Redesigning a minibinder against a HipA N-terminal domain

The binder covers a surface built from two loops and a short helical stretch, where exposed aromatic and aliphatic side chains lie among acidic ones. This surface belongs to a HipA N-terminal subdomain 1 domain-containing protein from the bacterial candidate phyla. All structures and outcomes here come from computation, and no affinity has been measured.

Target sequence: MNTLHYKVIYRNGDKIPVEIANFYRDDNGNFVFEYKEQPKYEFPGFDASIKKYKNDHLWEQISFRVPNNIRNQFPNVPPEELLKETGGKLVTDHFEFQFVESV

Starting binder, 66 residues: MKEYYKKKAIQLYKDHDIDVNEKLVDKYVDYLLKGGNPYDLKKKGILSPKETLIYLIIYQQIKNDQ

This is the structural model for those sequences.
């Protein structure tokens, strides 16, 4: 049941990418955003003083990273699944969501 | 510095099909560069929910660039 898991990466140009958090669904189907210890960067809207965020629906801070033109091409695919294809990358910052394959 | 973040904000407005007023974007980016919090503008009804997301992204990028 946990088929959704992303590493949240801060990738600034040629610098070594920094993993700051994990984004996944738990066994109850809730969305979880969990910072690694002492994350070097904060994700927009998620203060790092709170290590673990949990919600029964996808935060808009994450779903907003899938632009309207992509959503319109795949209207039946939920935004959290579209992150697998897009990486949640914006030209305006350095965050990306890297899908973690289940084994 | 200000123009760098202003261009990013304008791009986010365009990417999400929100009409942009560049004069207001300039004002809000200046507010953020002075340490202003986008949630305070939302509380006052100045920013819509989507505009708040835009300026959260810019706000965090300013902090991460420091």
């Amino acid at each position: 049941m946990n088929t959704l898991h992303y590493k949240v990466i801060y990738r600034n140009g040629d610098k070594i990418p920094v993993e700051i958090a994990n984004f996944y669904r738990d066994d109850n189907g809730n969305f979880v955003f969990e910072y690694k210890e002492q994350p070097k960067y904060e994700f927009p809207g998620f203060d790092a003083s709170i290590k673990k965020y949990k919600n029964d629906h996808l935060w808009e801070q994450i779903s907003f990273r899938v632009p309207n033109n992509i959503r319109n091409q795949f209207p039946n695919v939920p935004p959290e699944e579209l992150l697998k294809e897009t990486g949640g990358k914006l030209v305006t910052d350095h965050f990306e969501f890297q899908f973690v394959e289940s084994v | 510095m200000k123009e760098y973040y202003k261009k990013k904000a304008i791009q986010l407005y365009k990417d999400h099909d929100i009409d942009v007023n560049e004069k207001l974007v300039d004002k809000y980016v200046d507010y953020l560069l002075k340490g202003g919090n986008p949630y305070d503008l939302k509380k006052k009804g100045i920013l819509s929910p989507k505009e708040t997301l835009i300026y959260l992204i810019i706000y965090q990028q300013i902090k991460n660039d420091q």

The binder's first helix faces the target's Leu90, Thr92 and Phe64. Its fourth helix runs past Phe64 to the target loop spanning Tyr41 to Asp47. Each variant is compared with the parent, the best design up to that point, and its substitutions are kept only if it improves on that parent.

Is alanine in place of the binder's Gln61 harmful or helpful? Neither, apparently: predicted binding is about the same. The glutamine, in the fourth helix, hydrogen-bonds to the target's Tyr10 and rests against Asp93, whereas alanine only grazes Thr92. Those polar contacts seem dispensable, perhaps because water serves as well. The parent stays.

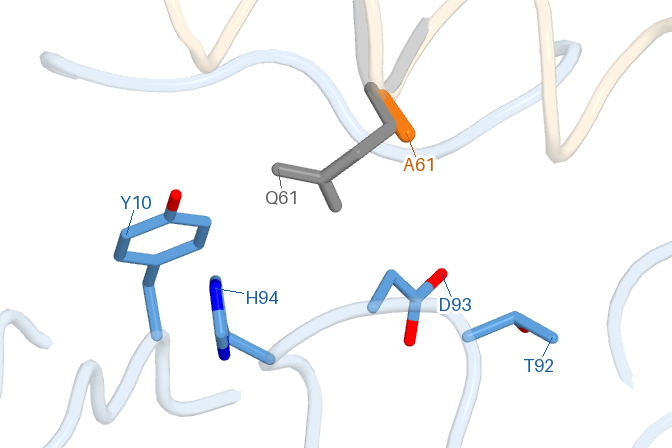
Alanine in place of Gln61 near target Tyr10, Thr92 and Asp93, with the old side chain gray, the new one orange and target residues blue. Throughout, dashed lines are the polar contacts of just the one model drawn; only those that persist from model to model count as bonds in the text.

Would glutamate in place of Asp15, with asparagine in place of His16, make the binder worse or better? Worse, by prediction. In the first helix, Asp15 skims the target's Pro67 and Asn68, while His16 lies against Phe64 and hydrogen-bonds to its backbone and to Asn68. The variant cannot be placed reliably on the target, so the contacts do not reveal which substitution is responsible.

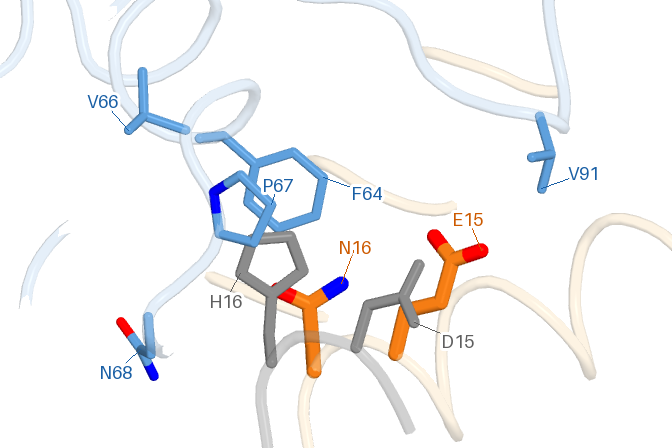
Glutamate in place of Asp15 and asparagine in place of His16, near target Phe64, Pro67 and Asn68.

What follows from asparagine in place of Asp15 and lysine in place of Leu53? Greatly reduced binding is predicted. Leu53, in the fourth helix, sits against the target's Glu60, Gln61 and Phe64, and the variant has no dependable binding position. A charge may be poorly tolerated beside the phenylalanine ring, even with a glutamate nearby, though the change at 15 could contribute.

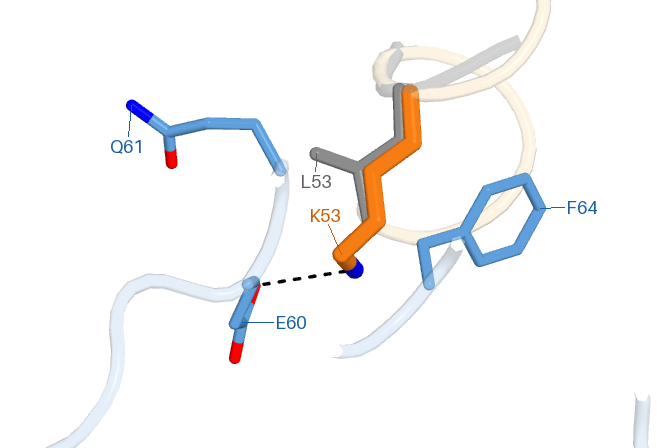
Lysine in place of Leu53, beside target Glu60, Gln61 and Phe64.

What is the effect of tryptophan in place of Leu12 and arginine in place of Leu53? Strongly negative, in the prediction. The first helix's Leu12 normally touches the target's Leu90 and Thr92. Both hydrophobic contact sites now receive larger side chains, one of them charged, and no convincing complex emerges. Crowding at either is plausible.

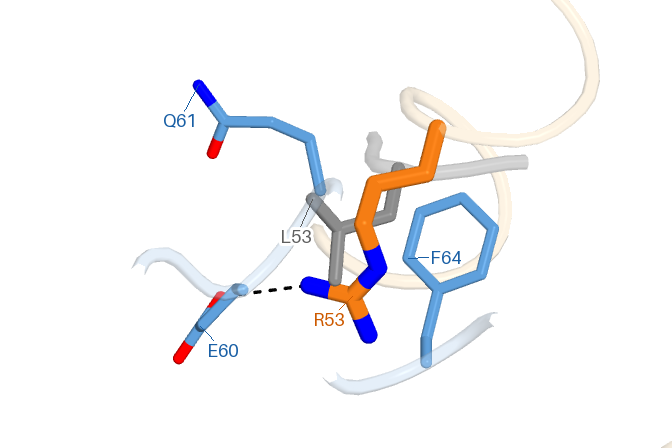
Arginine in place of Leu53, beside target Glu60, Gln61 and Phe64.

With serine in place of Leu53, does the binder hold on more firmly? No, it is expected to hold about as firmly as before. Serine keeps only the contact with the target's Phe64. The binder's Lys50 gains a salt bridge to Glu60 but nears the like-charged Arg71, and its Asn64 loses touch with the target's Tyr10 and Tyr41. Gains and losses may cancel, but position 53 seems able to manage with a small side chain.

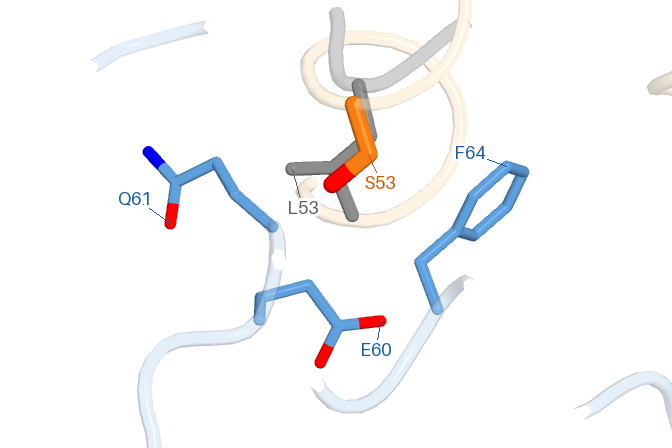
Serine in place of Leu53, beside target Glu60, Gln61 and Phe64.

Is leucine in place of the binder's Gln60 harmful or helpful? Apparently neither, with little change in predicted binding. This fourth-helix glutamine lies against the target's Glu42 and Pro44. Leucine keeps only the proline contact, while the binder's Lys50 comes to touch Glu60. Hydrophobicity alone seems to add little here.

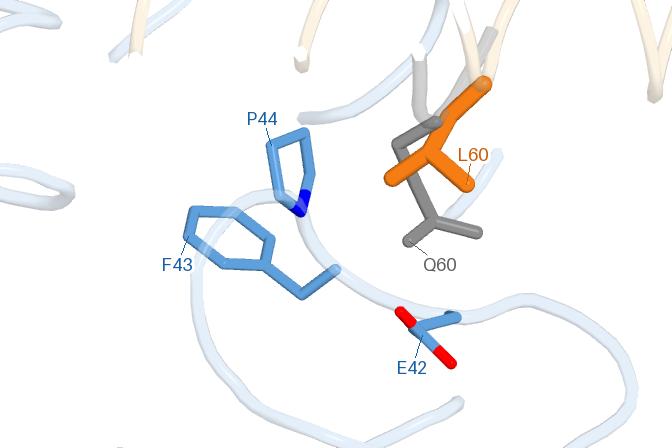
Leucine in place of Gln60, near target Glu42, Phe43 and Pro44.

Would valine in place of Leu53, with threonine in place of Gln61, make the binder worse or better? Better, by prediction, and this variant becomes the parent. Valine reaches the target's Glu60, Gln61 and Phe64 just as leucine does. Threonine gives up the hydrogen bond to Tyr10 and only brushes Thr92 and Asp93. Shorter side chains might seat the helix more comfortably, but the contacts do not explain the gain or assign it to either substitution.

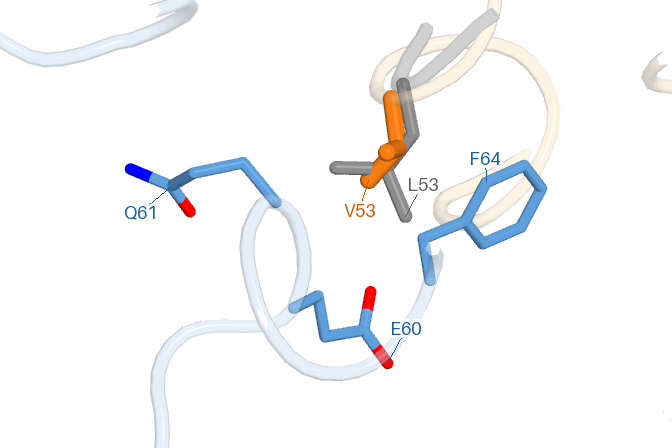
Valine in place of Leu53, beside target Glu60, Gln61 and Phe64.

How does binding respond to phenylalanine in place of Leu12 and glycine in place of Gln60? It is predicted to weaken. Phenylalanine touches the same target residues as this parent's leucine: Phe64, Leu90 and Thr92. Glycine abandons Glu42, Phe43 and Pro44, and a hydrogen bond to the Thr92 backbone passes from the binder's Lys8 to its Thr61. Uncovering the loop is a likely cost, though the larger ring may share the blame.

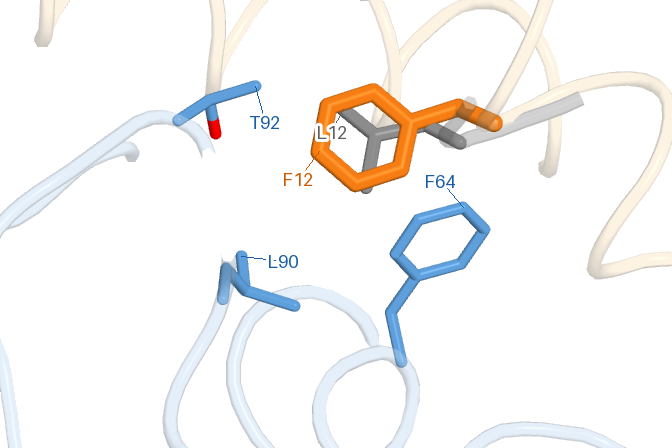
Phenylalanine in place of Leu12, near target Phe64, Leu90 and Thr92.

What is the effect of glycine in place of His16 and tryptophan in place of Gln60? Strongly positive, in the prediction, and both carry forward. Glycine loses the histidine's hydrogen bonds and scarcely reaches the target's Phe64 and Asn68. Tryptophan spreads along the target loop from Glu42 to Asp47 and hydrogen-bonds to Glu42, a role that suits a broad ring bearing an NH group. The binder's Lys63 also gains a salt bridge to Glu42, its Asp15 meets Phe64 and its Gln11 meets Val91. Tryptophan looks the likelier source of the gain, but the two changes are not separated.

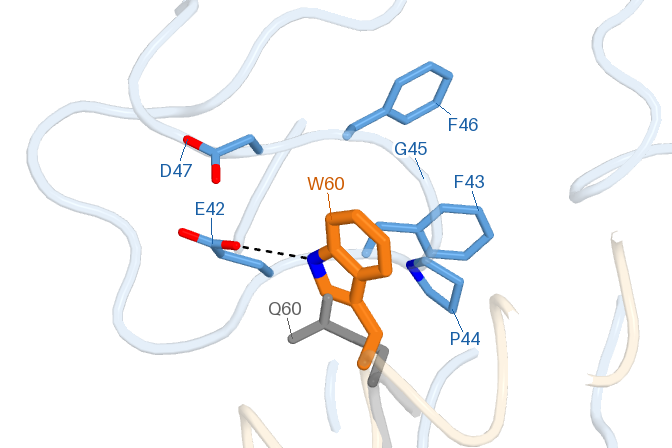
Tryptophan in place of Gln60, along target Glu42 to Asp47.

With aspartate in place of Pro49 and leucine in place of Ile54, both in the fourth helix, does the binder hold on more firmly? No, less firmly, according to the model. Proline hardly meets the target's Glu60, but aspartate puts a negative charge close to it. Leucine loses isoleucine's contact with the target's Phe64, and the binder's Asp15 also leaves that ring. Repulsion and poorer packing could both contribute.

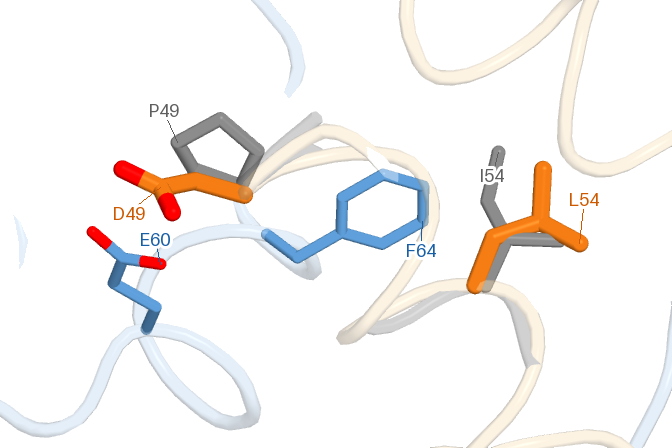
Aspartate in place of Pro49 and leucine in place of Ile54, near target Glu60 and Phe64.

Is phenylalanine in place of Tyr13, with glutamine in place of Trp60, harmful or helpful? Very harmful to predicted binding, apparently. Neither ring at 13, in the first helix, makes lasting contact with the target. Glutamine at 60 reaches only the target's Glu42 and Pro44 and loses the hydrogen bond, while the binder's Lys63 loses a salt bridge to Asp47. This points toward the tryptophan, although an effect of position 13 within the binder remains possible.

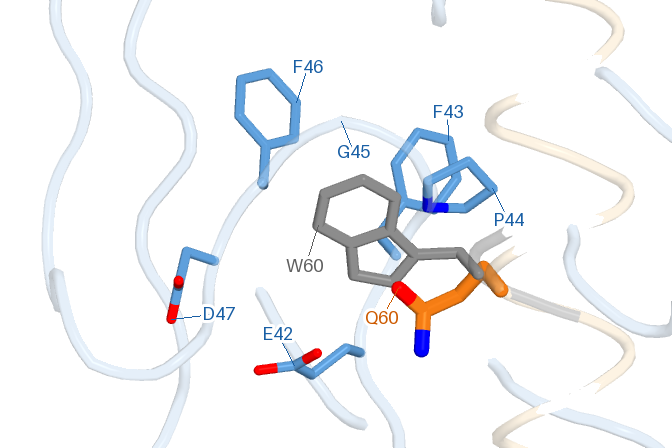
Glutamine in place of Trp60, along target Glu42 to Asp47.

Would tyrosine in place of Lys8, with phenylalanine in place of Tyr39, make the binder worse or better? Far worse, by prediction. Tyrosine at 8, in the first helix, still touches the target's Thr92 but lacks lysine's hydrogen bond to its backbone. Position 39, in the third helix, loses a faint contact with Gly45. The binder's Gln11, Asp15 and Trp60 also shed contacts, suggesting a disturbance beyond the missing bond.

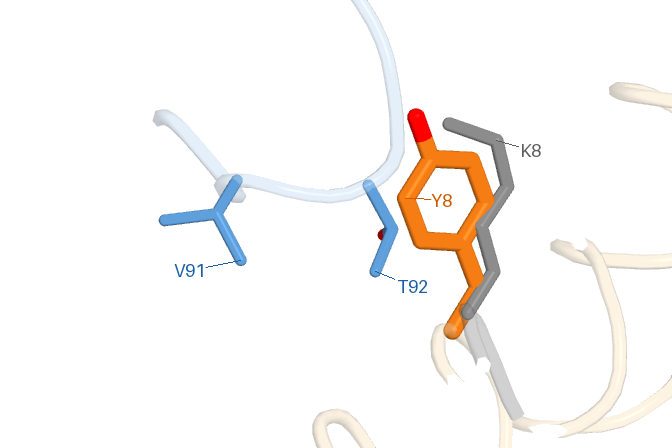
Tyrosine in place of Lys8, near target Val91 and Thr92.

What follows from tryptophan in place of Leu12 and serine in place of the binder's Asn64? Sharply reduced binding is predicted. In the parent, Leu12 touches the target's Thr92, and Asn64, late in the fourth helix, rests on Tyr41 and hydrogen-bonds to the Glu42 backbone. The variant's placement is uncertain. Tryptophan may be too bulky, serine too short, or both.

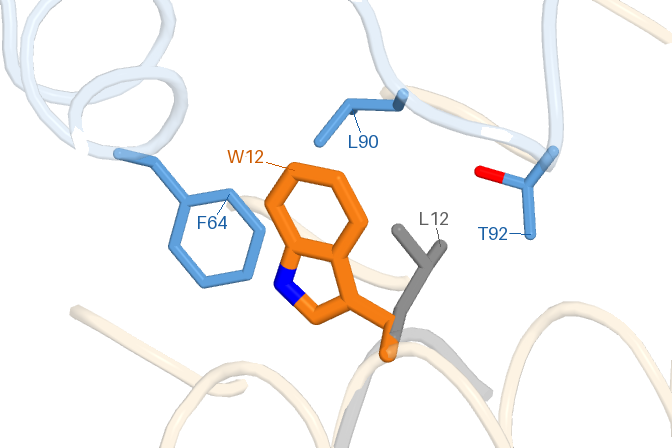
Tryptophan in place of Leu12 near target Phe64, Leu90 and Thr92, with the variant overlaid on the parent's pose.

What is the effect of leucine in place of Val53 and leucine in place of Asn64? Strongly negative, in the prediction, with no trustworthy bound arrangement. Leucine at 53 has already fitted against the target's Glu60, Gln61 and Phe64 in the starting design. Suspicion therefore falls more on position 64, where a leucine side chain cannot hydrogen-bond to the Glu42 backbone.

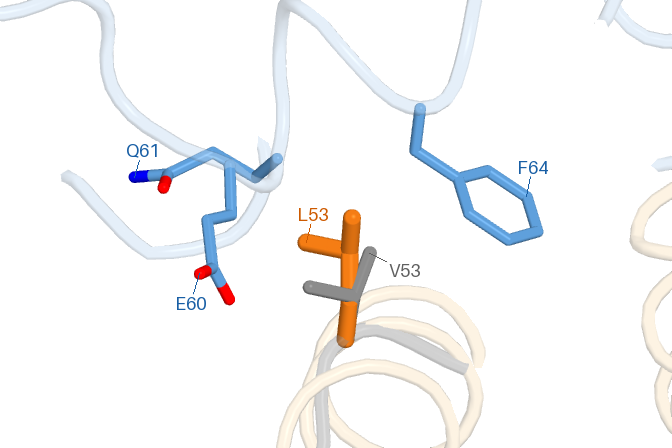
Leucine in place of Val53 beside target Glu60, Gln61 and Phe64, with the variant overlaid on the parent's pose.

With glutamine in place of Asn64, does the binder hold on more firmly? No, it is expected to hold far less firmly. Glutamine keeps the amide and adds just one methylene group, yet this alone leaves the model unable to settle on a complex. The fit against the target's Tyr41 and the Glu42 backbone seems to depend on asparagine's length as well as its chemistry.

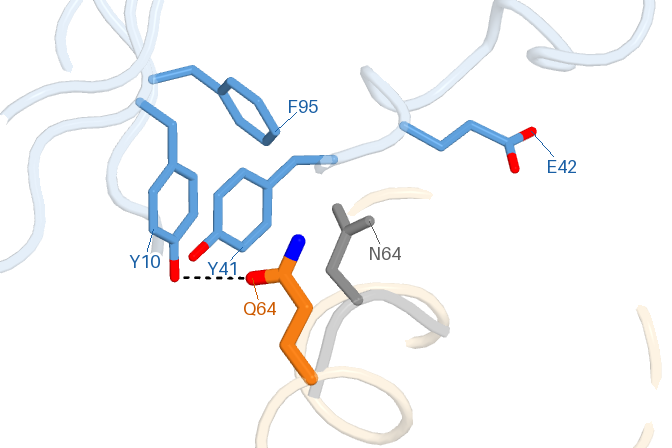
Glutamine in place of Asn64, near target Tyr10, Tyr41, Glu42 and Phe95.

Is valine in place of Leu56 harmful or helpful? Helpful to predicted binding, apparently, and the variant becomes the parent. This fourth-helix leucine only grazes the target's Pro44, whereas valine nestles against both Pro44 and Gln61. The backbone of the binder's Val53 also gains a hydrogen bond to the target's Gln61. The smaller side chain probably lets the helix sit closer.

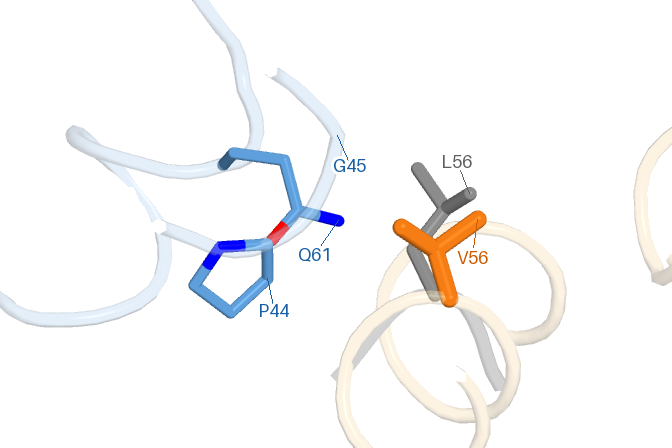
Valine in place of Leu56, near target Pro44, Gly45 and Gln61.

Would isoleucine in place of Thr52, with aspartate in place of Asn64, make the binder worse or better? Much worse, by prediction. Thr52, in the fourth helix, has only a glancing contact with the target's Gln61. Aspartate matches asparagine in size, but lacks its hydrogen-bond donor and would bring a negative charge near Glu42. That is a plausible cause, though without a reliable bound model the isoleucine cannot be cleared.

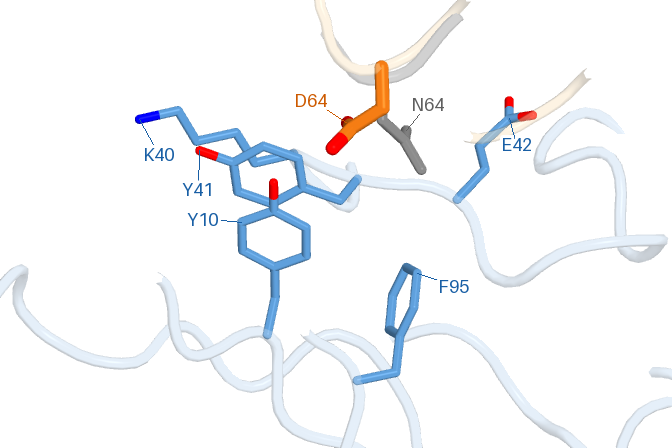
Aspartate in place of Asn64 near target Tyr41 and Glu42, with the variant overlaid on the parent's pose.

How does binding respond to leucine in place of Lys8 and glutamine in place of Trp60? It is predicted to fall steeply. Leucine touches the target's Thr92 without the backbone hydrogen bond, and glutamine again covers only Glu42 and Pro44. The binder's Lys63 loses its salt bridge to Glu42, and Val56 parts from the target's Gln61. Both ends of the interface give up contacts, so the loss may be shared.

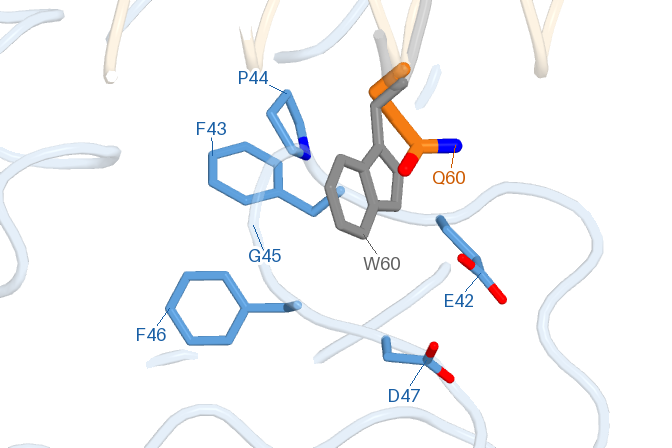
Glutamine in place of Trp60, along target Glu42 to Asp47.

The best design overall is the variant that introduces Val56, which also inherits Gly16, Val53, Trp60 and Thr61. It is predicted to bind far better than the starting design, and its interface is modelled with confidence.

Final binder: MKEYYKKKAIQLYKDGDIDVNEKLVDKYVDYLLKGGNPYDLKKKGILSPKETVIYVIIYWTIKNDQ

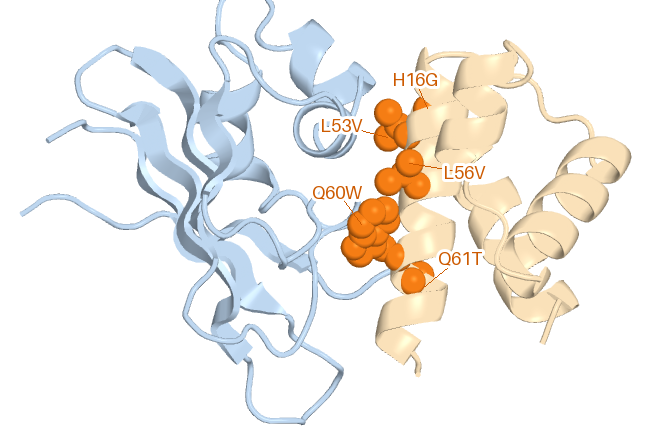
The final complex, with the target pale blue, the binder pale orange and side chains that differ from the start as orange spheres.

The predictions favor an interface carried mainly by the fourth helix. Against the target's Tyr41 to Asp47 loop, they favor a broad, hydrogen-bonding tryptophan at binder position 60, asparagine at 64 to meet Tyr41 and the Glu42 backbone, and lysine at 63 to pair with Glu42 and Asp47. Around the target's Pro44, Gln61 and Phe64, they favor compact, branched hydrophobic residues: valine at 53 and 56, with the original isoleucines at 54 and 57. In the first helix, the favored design keeps Lys8 for the Thr92 backbone and Leu12 beside it. Binder position 61 can do without its hydrogen bond to Tyr10.

The clearest thing to avoid is replacing the binder's Asn64, where even glutamine is predicted to be very costly. On evidence from paired substitutions only, the predictions also disfavor losing Trp60 or Lys8, aromatic rings at 12, long positive side chains at 53, and an acid at 49 facing the target's Glu60.